# Designing a minibinder for a Reichenbachiella HPt domain-containing protein

Target sequence: MINFNYLNEVFSGDAQLIDDVLDIYISEYPEFEARFANCMARREMEEISKMAHKWQFTAKVLGLVELKNDLIQLQDYANLTFHETDQLTTKVLGQVKEAFGQLLTHRTAS

Starting binder: MRREREAYYRKLKRRRERAKRFVASIRAKGLTGELARDGIAQAQIIADENLRRMRELEADPASYERLSKFQ

Here is the predicted structure of the unmutated complex.
């Protein structure tokens, strides 16, 4: 899922820079997941769009192309039906949870 | 409640400091290009958000409950 070869290319193999950016994301993730799920339940789509915009960049840096594209689509929720929005937000939460698990595994191995 | 609020404040401060250090490191190493700019922009957003929460908590300790709800 996370493309560690891509991270090495982006940061010219600087292990400390890579660790620093991953630490940022790991510390932000639990609050993001909880807030996103709460906004889904409350149908606060403007807040969901703001969170998607913020995490679109995280997905891009991590090389998570599918997650990045889904986050972009979610920001354009006016073009989605209620059902499509529900499916997409659920999919996004799953992808973020999986990415976070990979970050924790990688950090422990490092 | 006071211990938890103080711990949350330190967490916000740590998050902000991490983000600022990352930006400084990218700039010091001379990394450029779209992804370097995107990384800086995102880290600055994170730093600003955590600073805003720190300022809010400093101004009104009762804000702790609302700010930390999803901690």
């Amino acid at each position: 899922m996370i493309n560690f070869n891509y991270l090495n290319e982006v940061f010219s193999g600087d292990a400390q820079l890579i660790d620093d950016v991953l630490d940022i994301y790991i510390s932000e993730y639990p609050e993001f997941e909880a807030r996103f799920a709460n906004c889904m339940a409350r149908r606060e789509m403007e807040e969901i769009s703001k969170m998607a915009h913020k995490w679109q960049f995280t997905a891009k840096v991590l090389g998570l192309v599918e997650l990045k594209n889904d986050l972009i689509q979610l920001q354009d929720y006016a073009n989605l039906t209620f059902h499509e929005t529900d499916q997409l937000t659920t999919k996004v939460l799953g992808q973020v949870k999986e990415a976070f698990g990979q970050l924790l595994t990688h950090r422990t191995a490092s | 409640m006071r211990r938890e609020r103080e711990a949350y404040y330190r967490k916000l401060k740590r998050r902000r400091e991490r983000a600022k250090r990352f930006v400084a490191s990218i700039r010091a190493k001379g990394l450029t290009g779209e992804l370097a700019r995107d990384g800086i922009a995102q880290a600055q957003i994170i730093a600003d958000e955590n600073l805003r929460r720190m300022r809010e908590l400093e101004a009104d300790p009762a804000s702790y409950e609302r700010l930390s709800k999803f901690q």

Nothing here was assayed: all structures and effects on binding are a model's predictions.

## Candidate 1

Swapping the binder's alanine 19 to tryptophan, lysine 69 to arginine and phenylalanine 70 to leucine would impair recognition of the target. True?

True, predicted recognition falls below the starting design, which remains the template for further swaps. Near the binder's C-terminus, Phe70 rests against target Ala34, Arg35 and Asn38. The candidate cannot be placed reliably, so contacts do not explain the decline.

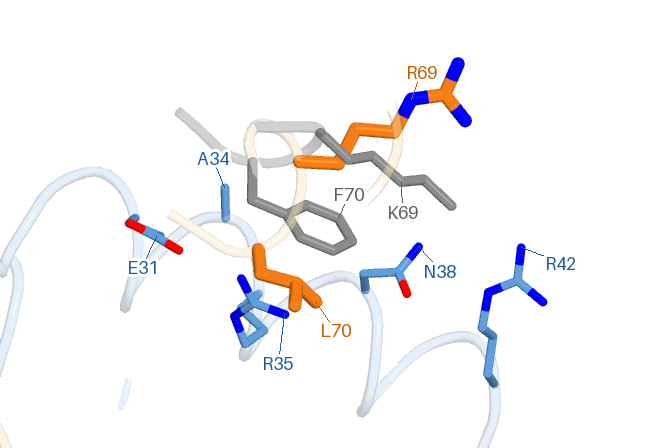
Lysine 69 to arginine and phenylalanine 70 to leucine, overlaid on the earlier pose near target Ala34, Arg35, Asn38 and Arg42, with old side chains gray, new ones orange and target residues blue. In every panel, a dashed line is a polar contact in that particular model; only those that persist from model to model count as bonds in the text.

## Candidate 2

Consider phenylalanine 22 to tryptophan, in the binder's first helix. Does it raise, lower or preserve binding?

It raises predicted binding greatly, and this becomes the template. Trp22 keeps phenylalanine's contacts with target Phe11, Leu17, Val21 and Ile24, and also reaches Tyr25 and Phe57. The larger ring probably fills this hydrophobic patch more completely.

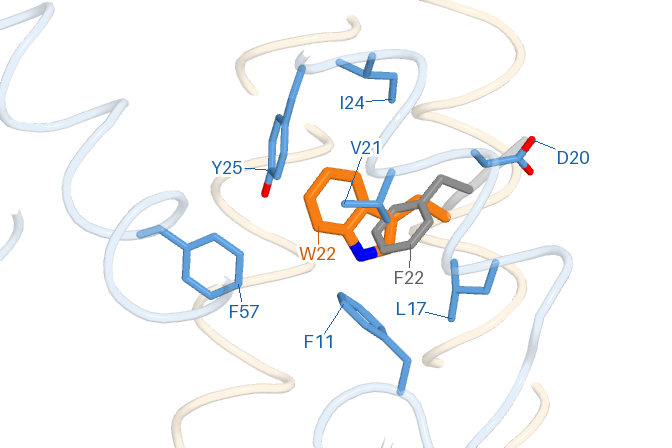
Phenylalanine 22 to tryptophan among target Phe11, Leu17, Val21, Ile24, Tyr25 and Phe57.

## Candidate 3

How does a candidate with tryptophan 22 to leucine and aspartate 38 to asparagine compare with the template?

It falls short in predicted affinity. Of the ring's target partners, Leu22 retains only Val21 and Ile24, and the binder shifts. In helix 2, Asn38 still touches target Phe57 and Lys60 but loses the salt bridge to the lysine. Either swap could contribute.

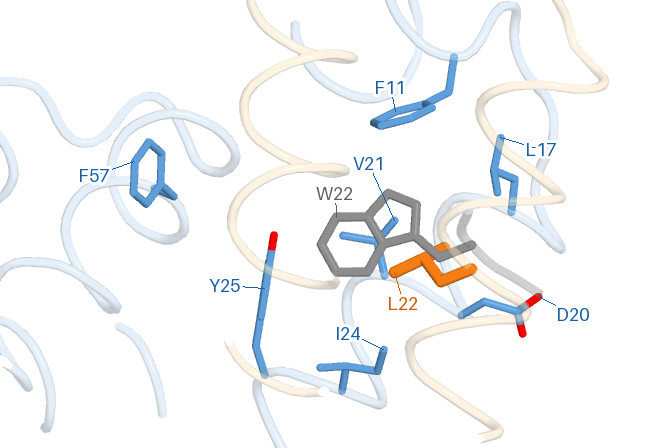
Tryptophan 22 to leucine beside target Phe11, Leu17, Val21 and Ile24.

## Candidate 4

Would dropping the candidate with lysine 11 to arginine, tryptophan 22 to leucine and arginine 37 to glutamine mean missing a better binder?

No, predicted binding declines. Binder positions 11 and 37 have little or no target contact before or after. Leu22 again loses target Phe11, Leu17, Tyr25 and Phe57 as the pose shifts, making it the likeliest cause.

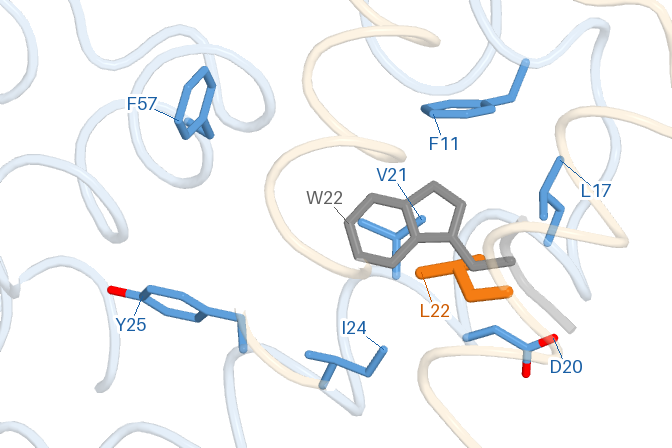
Tryptophan 22 to leucine near target Phe11, Asp20, Val21 and Ile24.

## Candidate 5

Swapping tyrosine 8 to arginine, arginine 15 to tyrosine and arginine 53 to phenylalanine would impair recognition. True?

True, predicted recognition suffers badly. In the template, all three contact target Glu31, the arginines through salt bridges, and binder Arg15 also bonds to Ser27 and Glu28. Removing positive charges from this acidic stretch plausibly hurts, but the candidate has no dependable pose to confirm that.

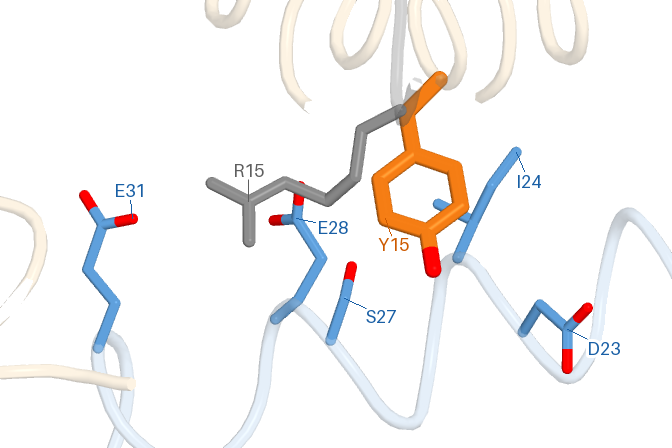
Arginine 15 to tyrosine near target Ser27, Glu28 and Glu31.

## Candidate 6

Consider alanine 41 to glutamate, glutamine 42 to phenylalanine and isoleucine 46 to serine, all in helix 2. Do they raise, lower or preserve binding?

They raise predicted binding, giving a new template. Phe42 trades glutamine's hydrogen bonds for broad contact with target Ile24, Tyr25, Glu28, Lys54, Trp55 and Thr58. Ser46 leaves target Ile24 and hydrogen-bonds to Glu28, while Glu41 newly reaches Phe57. Burying an aromatic ring may help, though the swaps share the credit.

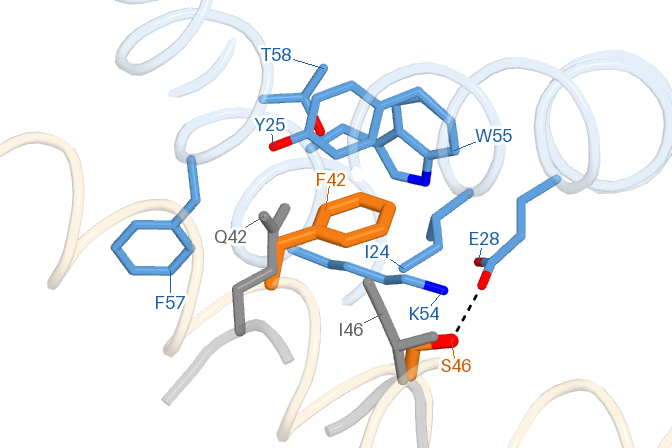
Glutamine 42 to phenylalanine and isoleucine 46 to serine near target Ile24, Tyr25, Glu28, Lys54 and Trp55.

## Candidate 7

How do lysine 29 to leucine, phenylalanine 42 to tyrosine and phenylalanine 70 to lysine together compare with the template?

They fall far short in predicted affinity. Leu29, in helix 1, cannot form lysine's salt bridge to target Asp14, and Lys70 abandons the surface around target Ala34 and Arg35. Tyr42 keeps the ring's contacts and adds a hydrogen bond to target Glu28, so the other swaps look more suspect, although burying a hydroxyl can also be costly.

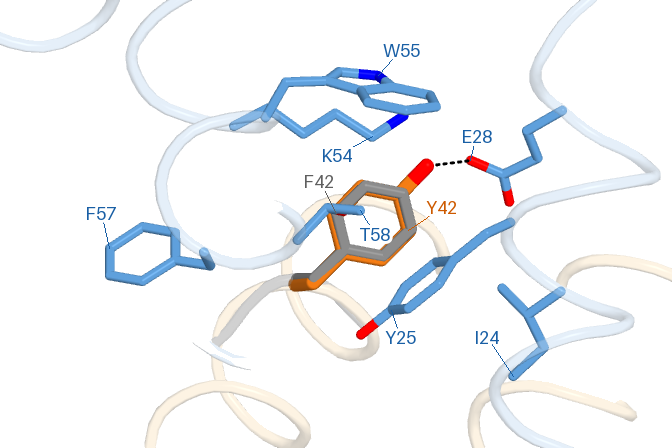
Phenylalanine 42 to tyrosine among target Tyr25, Glu28, Lys54 and Trp55.

## Candidate 8

I'm tempted to drop aspartate 38 to asparagine, taken alone. Would I miss a better binder?

No, it is predicted to bind about the same, and the template stays. Both similarly shaped side chains lie against target Phe57 and Lys60. This template shows no salt bridge there, so the charge seems dispensable.

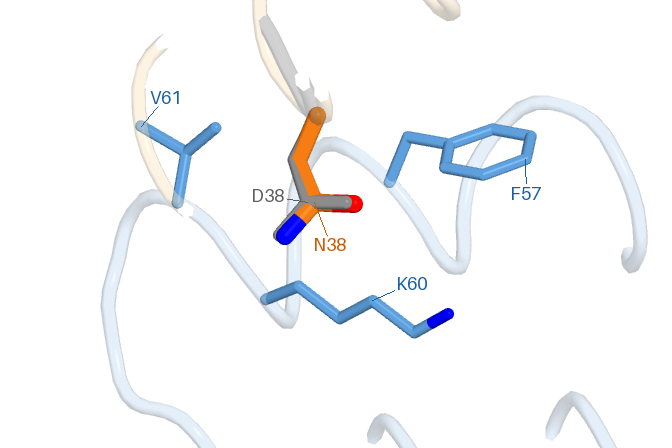
Aspartate 38 to asparagine beside target Phe57 and Lys60.

## Candidate 9

Swapping isoleucine 26 to arginine and phenylalanine 42 to arginine would impair recognition. True?

True, predicted recognition is impaired. The binder adopts a different pose, with Arg26 of helix 1 leaving target Phe11 and Leu17 and merely grazing Ser12. Arg42 moves from the ring's site to target Phe11 and Val61. These largely nonpolar sites probably accommodate charge poorly.

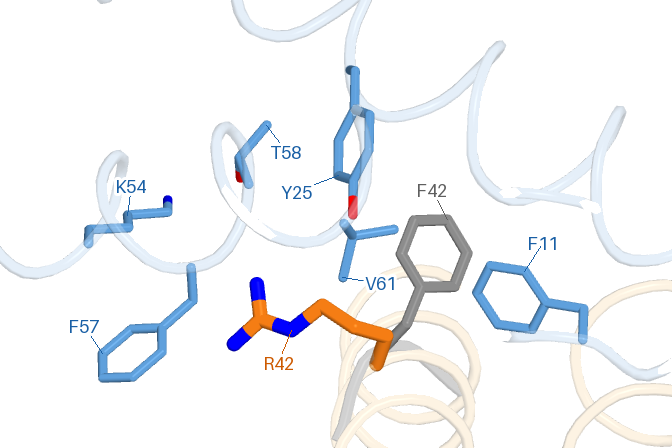
Phenylalanine 42 to arginine, with the old binder overlaid on the new pose, near target Phe11, Tyr25 and Val61.

## Candidate 10

Consider tryptophan 22 to leucine by itself. Does it raise, lower or preserve binding?

It lowers predicted binding. Leu22 keeps target Asp20, Val21 and Ile24 but loses Phe11 and Leu17, along with the hydrogen bond that tryptophan makes to Leu17's backbone in this template. Hydrophobicity alone appears insufficient without the ring's reach.

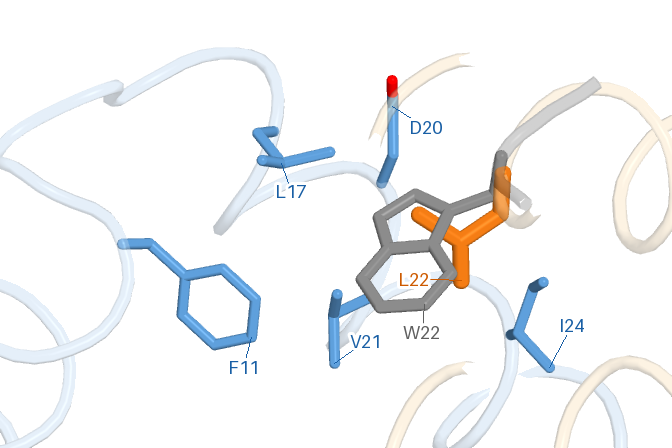
Tryptophan 22 to leucine among target Phe11, Leu17, Asp20, Val21 and Ile24.

## Candidate 11

How does the candidate with glycine 33 to asparagine and phenylalanine 70 to tyrosine compare in affinity?

It is predicted to outperform the template, and replaces it. In the loop before helix 2, Asn33 hydrogen-bonds to the backbone of target Val10, where glycine made no lasting contact. Tyr70 loses target Glu31 but stays against Ala34 and Arg35, and now bonds to Asn38 through its side chain rather than its backbone. Either polar addition could explain the gain.

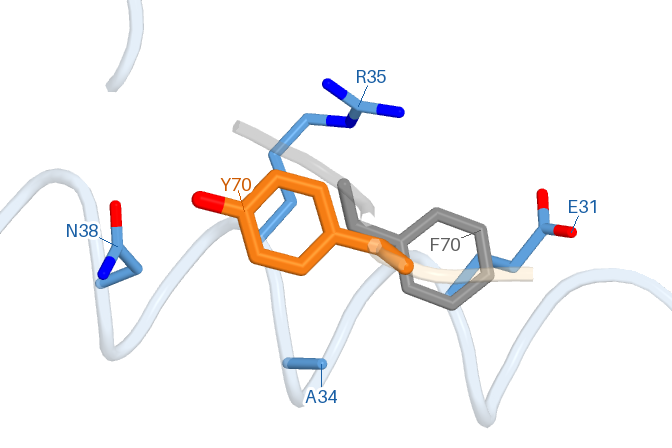
Phenylalanine 70 to tyrosine beside target Ala34, Arg35 and Asn38.

## Candidate 12

Would dropping the candidate with arginine 15 to tryptophan, alanine 36 to methionine and glutamine 71 to arginine mean missing a better binder?

No, predicted binding declines sharply. Trp15 touches target Ser27 but loses arginine's hydrogen bond to that backbone and its salt bridge to Glu31. Met36 settles against target Phe11, and the previously unengaged terminal position, now Arg71, pairs with Glu28 and Glu31. These gains do not compensate. As in candidate 5, losing Arg15 is a plausible but unisolated cause.

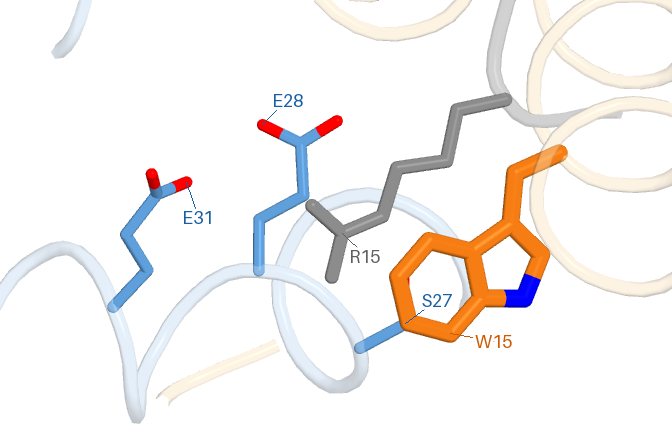
Arginine 15 to tryptophan near target Ser27, Glu28 and Glu31.

## Candidate 13

Swapping glycine 39 to alanine, in helix 2, would impair recognition. True?

Not true; predicted recognition stays steady, and the template is kept. Glycine only brushes target Tyr25 and Val61, and alanine adds an equally faint contact with Phe11. A methyl group seems to fit without contributing much.

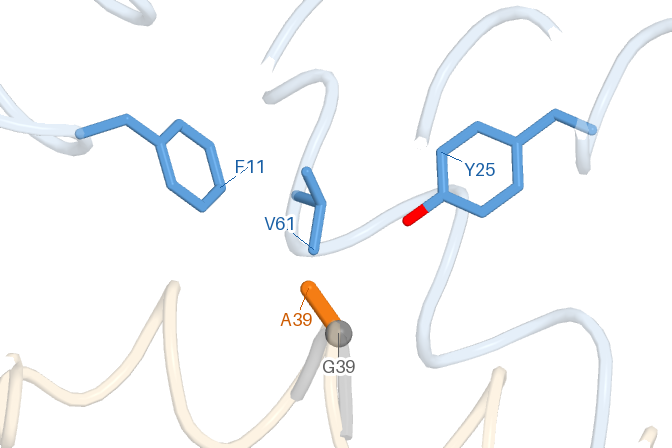
Glycine 39 to alanine near target Phe11, Tyr25 and Val61.

## Candidate 14

Consider serine 46 to aspartate with arginine 53 to methionine. Do they raise, lower or preserve binding?

They roughly preserve predicted binding, so neither is adopted. Asp46 gains a salt bridge to target Lys54 but replaces the hydrogen bond to Glu28 with an unfavorable pairing of negative charges. Met53 leaves the interface, removing a positive charge near target Arg35. The effects may cancel.

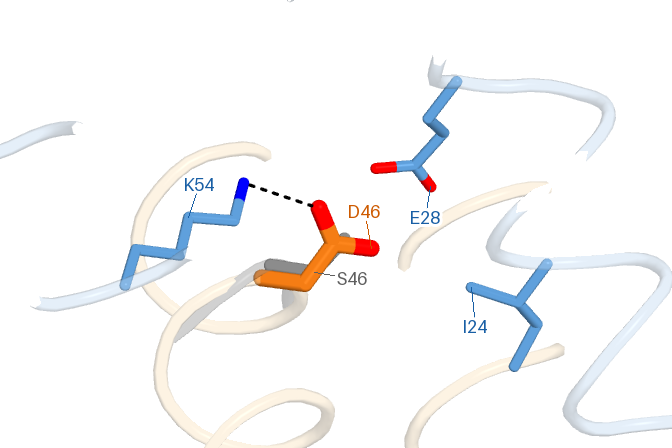
Serine 46 to aspartate near target Glu28 and Lys54.

## Candidate 15

How does arginine 18 to glutamate, in helix 1, compare with the template?

It matches closely in predicted affinity, and the template stands. Glu18 loses arginine's hydrogen bond to the backbone of target Asp23 and only skims Ile24. Binder Arg15 gains a hydrogen bond to target Ser27, perhaps offsetting the loss.

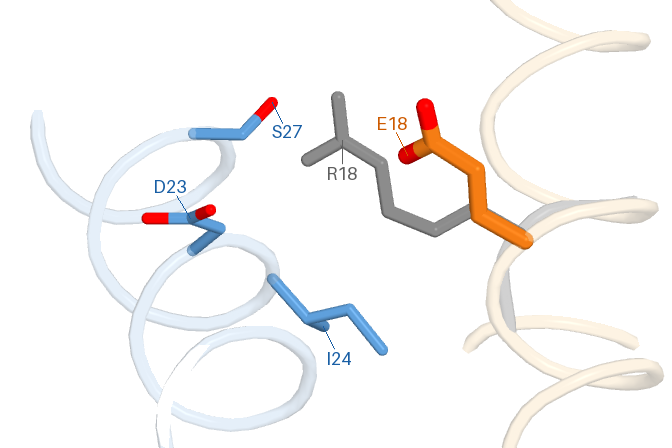
Arginine 18 to glutamate near target Asp23, Ile24 and Ser27.

## Candidate 16

Would dropping the candidate with asparagine 33 to aspartate, glutamate 41 to glutamine and glutamate 49 to aspartate mean missing a better binder?

No, predicted binding declines. Asp33 lacks the amide that donates a hydrogen bond to target Val10's backbone. Gln41 still meets target Phe57, while the shorter Asp49 in helix 2 keeps its salt bridge to Lys54 but loses snug contact. Either loss could matter.

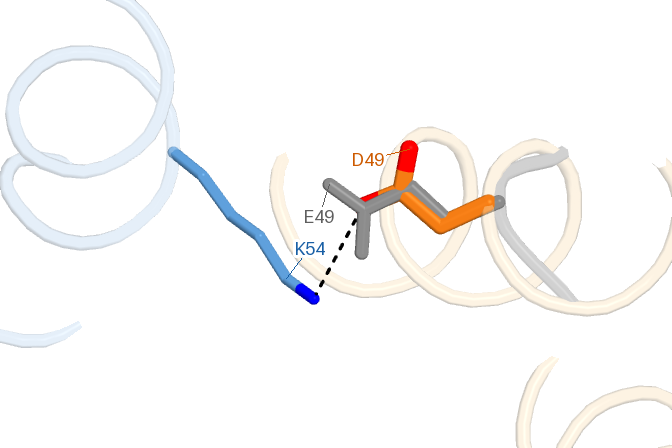
Glutamate 49 to aspartate beside target Lys54.

## What this target wants

Candidate 11 is the best design, predicted to bind far better than the start. It carries forward Trp22, Asn33, Glu41, Phe42, Ser46 and Tyr70.

Final binder: MRREREAYYRKLKRRRERAKRWVASIRAKGLTNELARDGIEFAQISADENLRRMRELEADPASYERLSKYQ

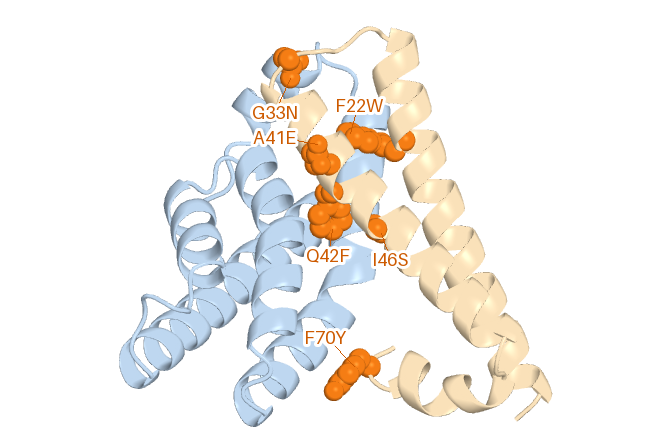
The final complex, with the target pale blue, the binder pale orange and side chains that differ from the start as orange spheres.

The predictions most clearly favor tryptophan at binder position 22, covering the hydrophobic patch around target Phe11, Val21 and Ile24. Evidence from combined swaps also supports phenylalanine at 42 against target Tyr25 and Trp55, a nonpolar residue at 26 against Phe11 and Leu17, and an aromatic ring at 70 beside Ala34 and Arg35.

Around these, the favored designs hold positive charges at binder positions 15 and 29, facing target Glu31 and Asp14, a hydrogen-bond donor at 33 for Val10's backbone, and glutamate at 49 for Lys54. Binder positions 18, 38, 39, 46 and 53 tolerate some variation.

The predictions argue against leucine at 22 and, less directly, against an aromatic ring at 15, arginine at 26 and 42, or losing the ring at 70.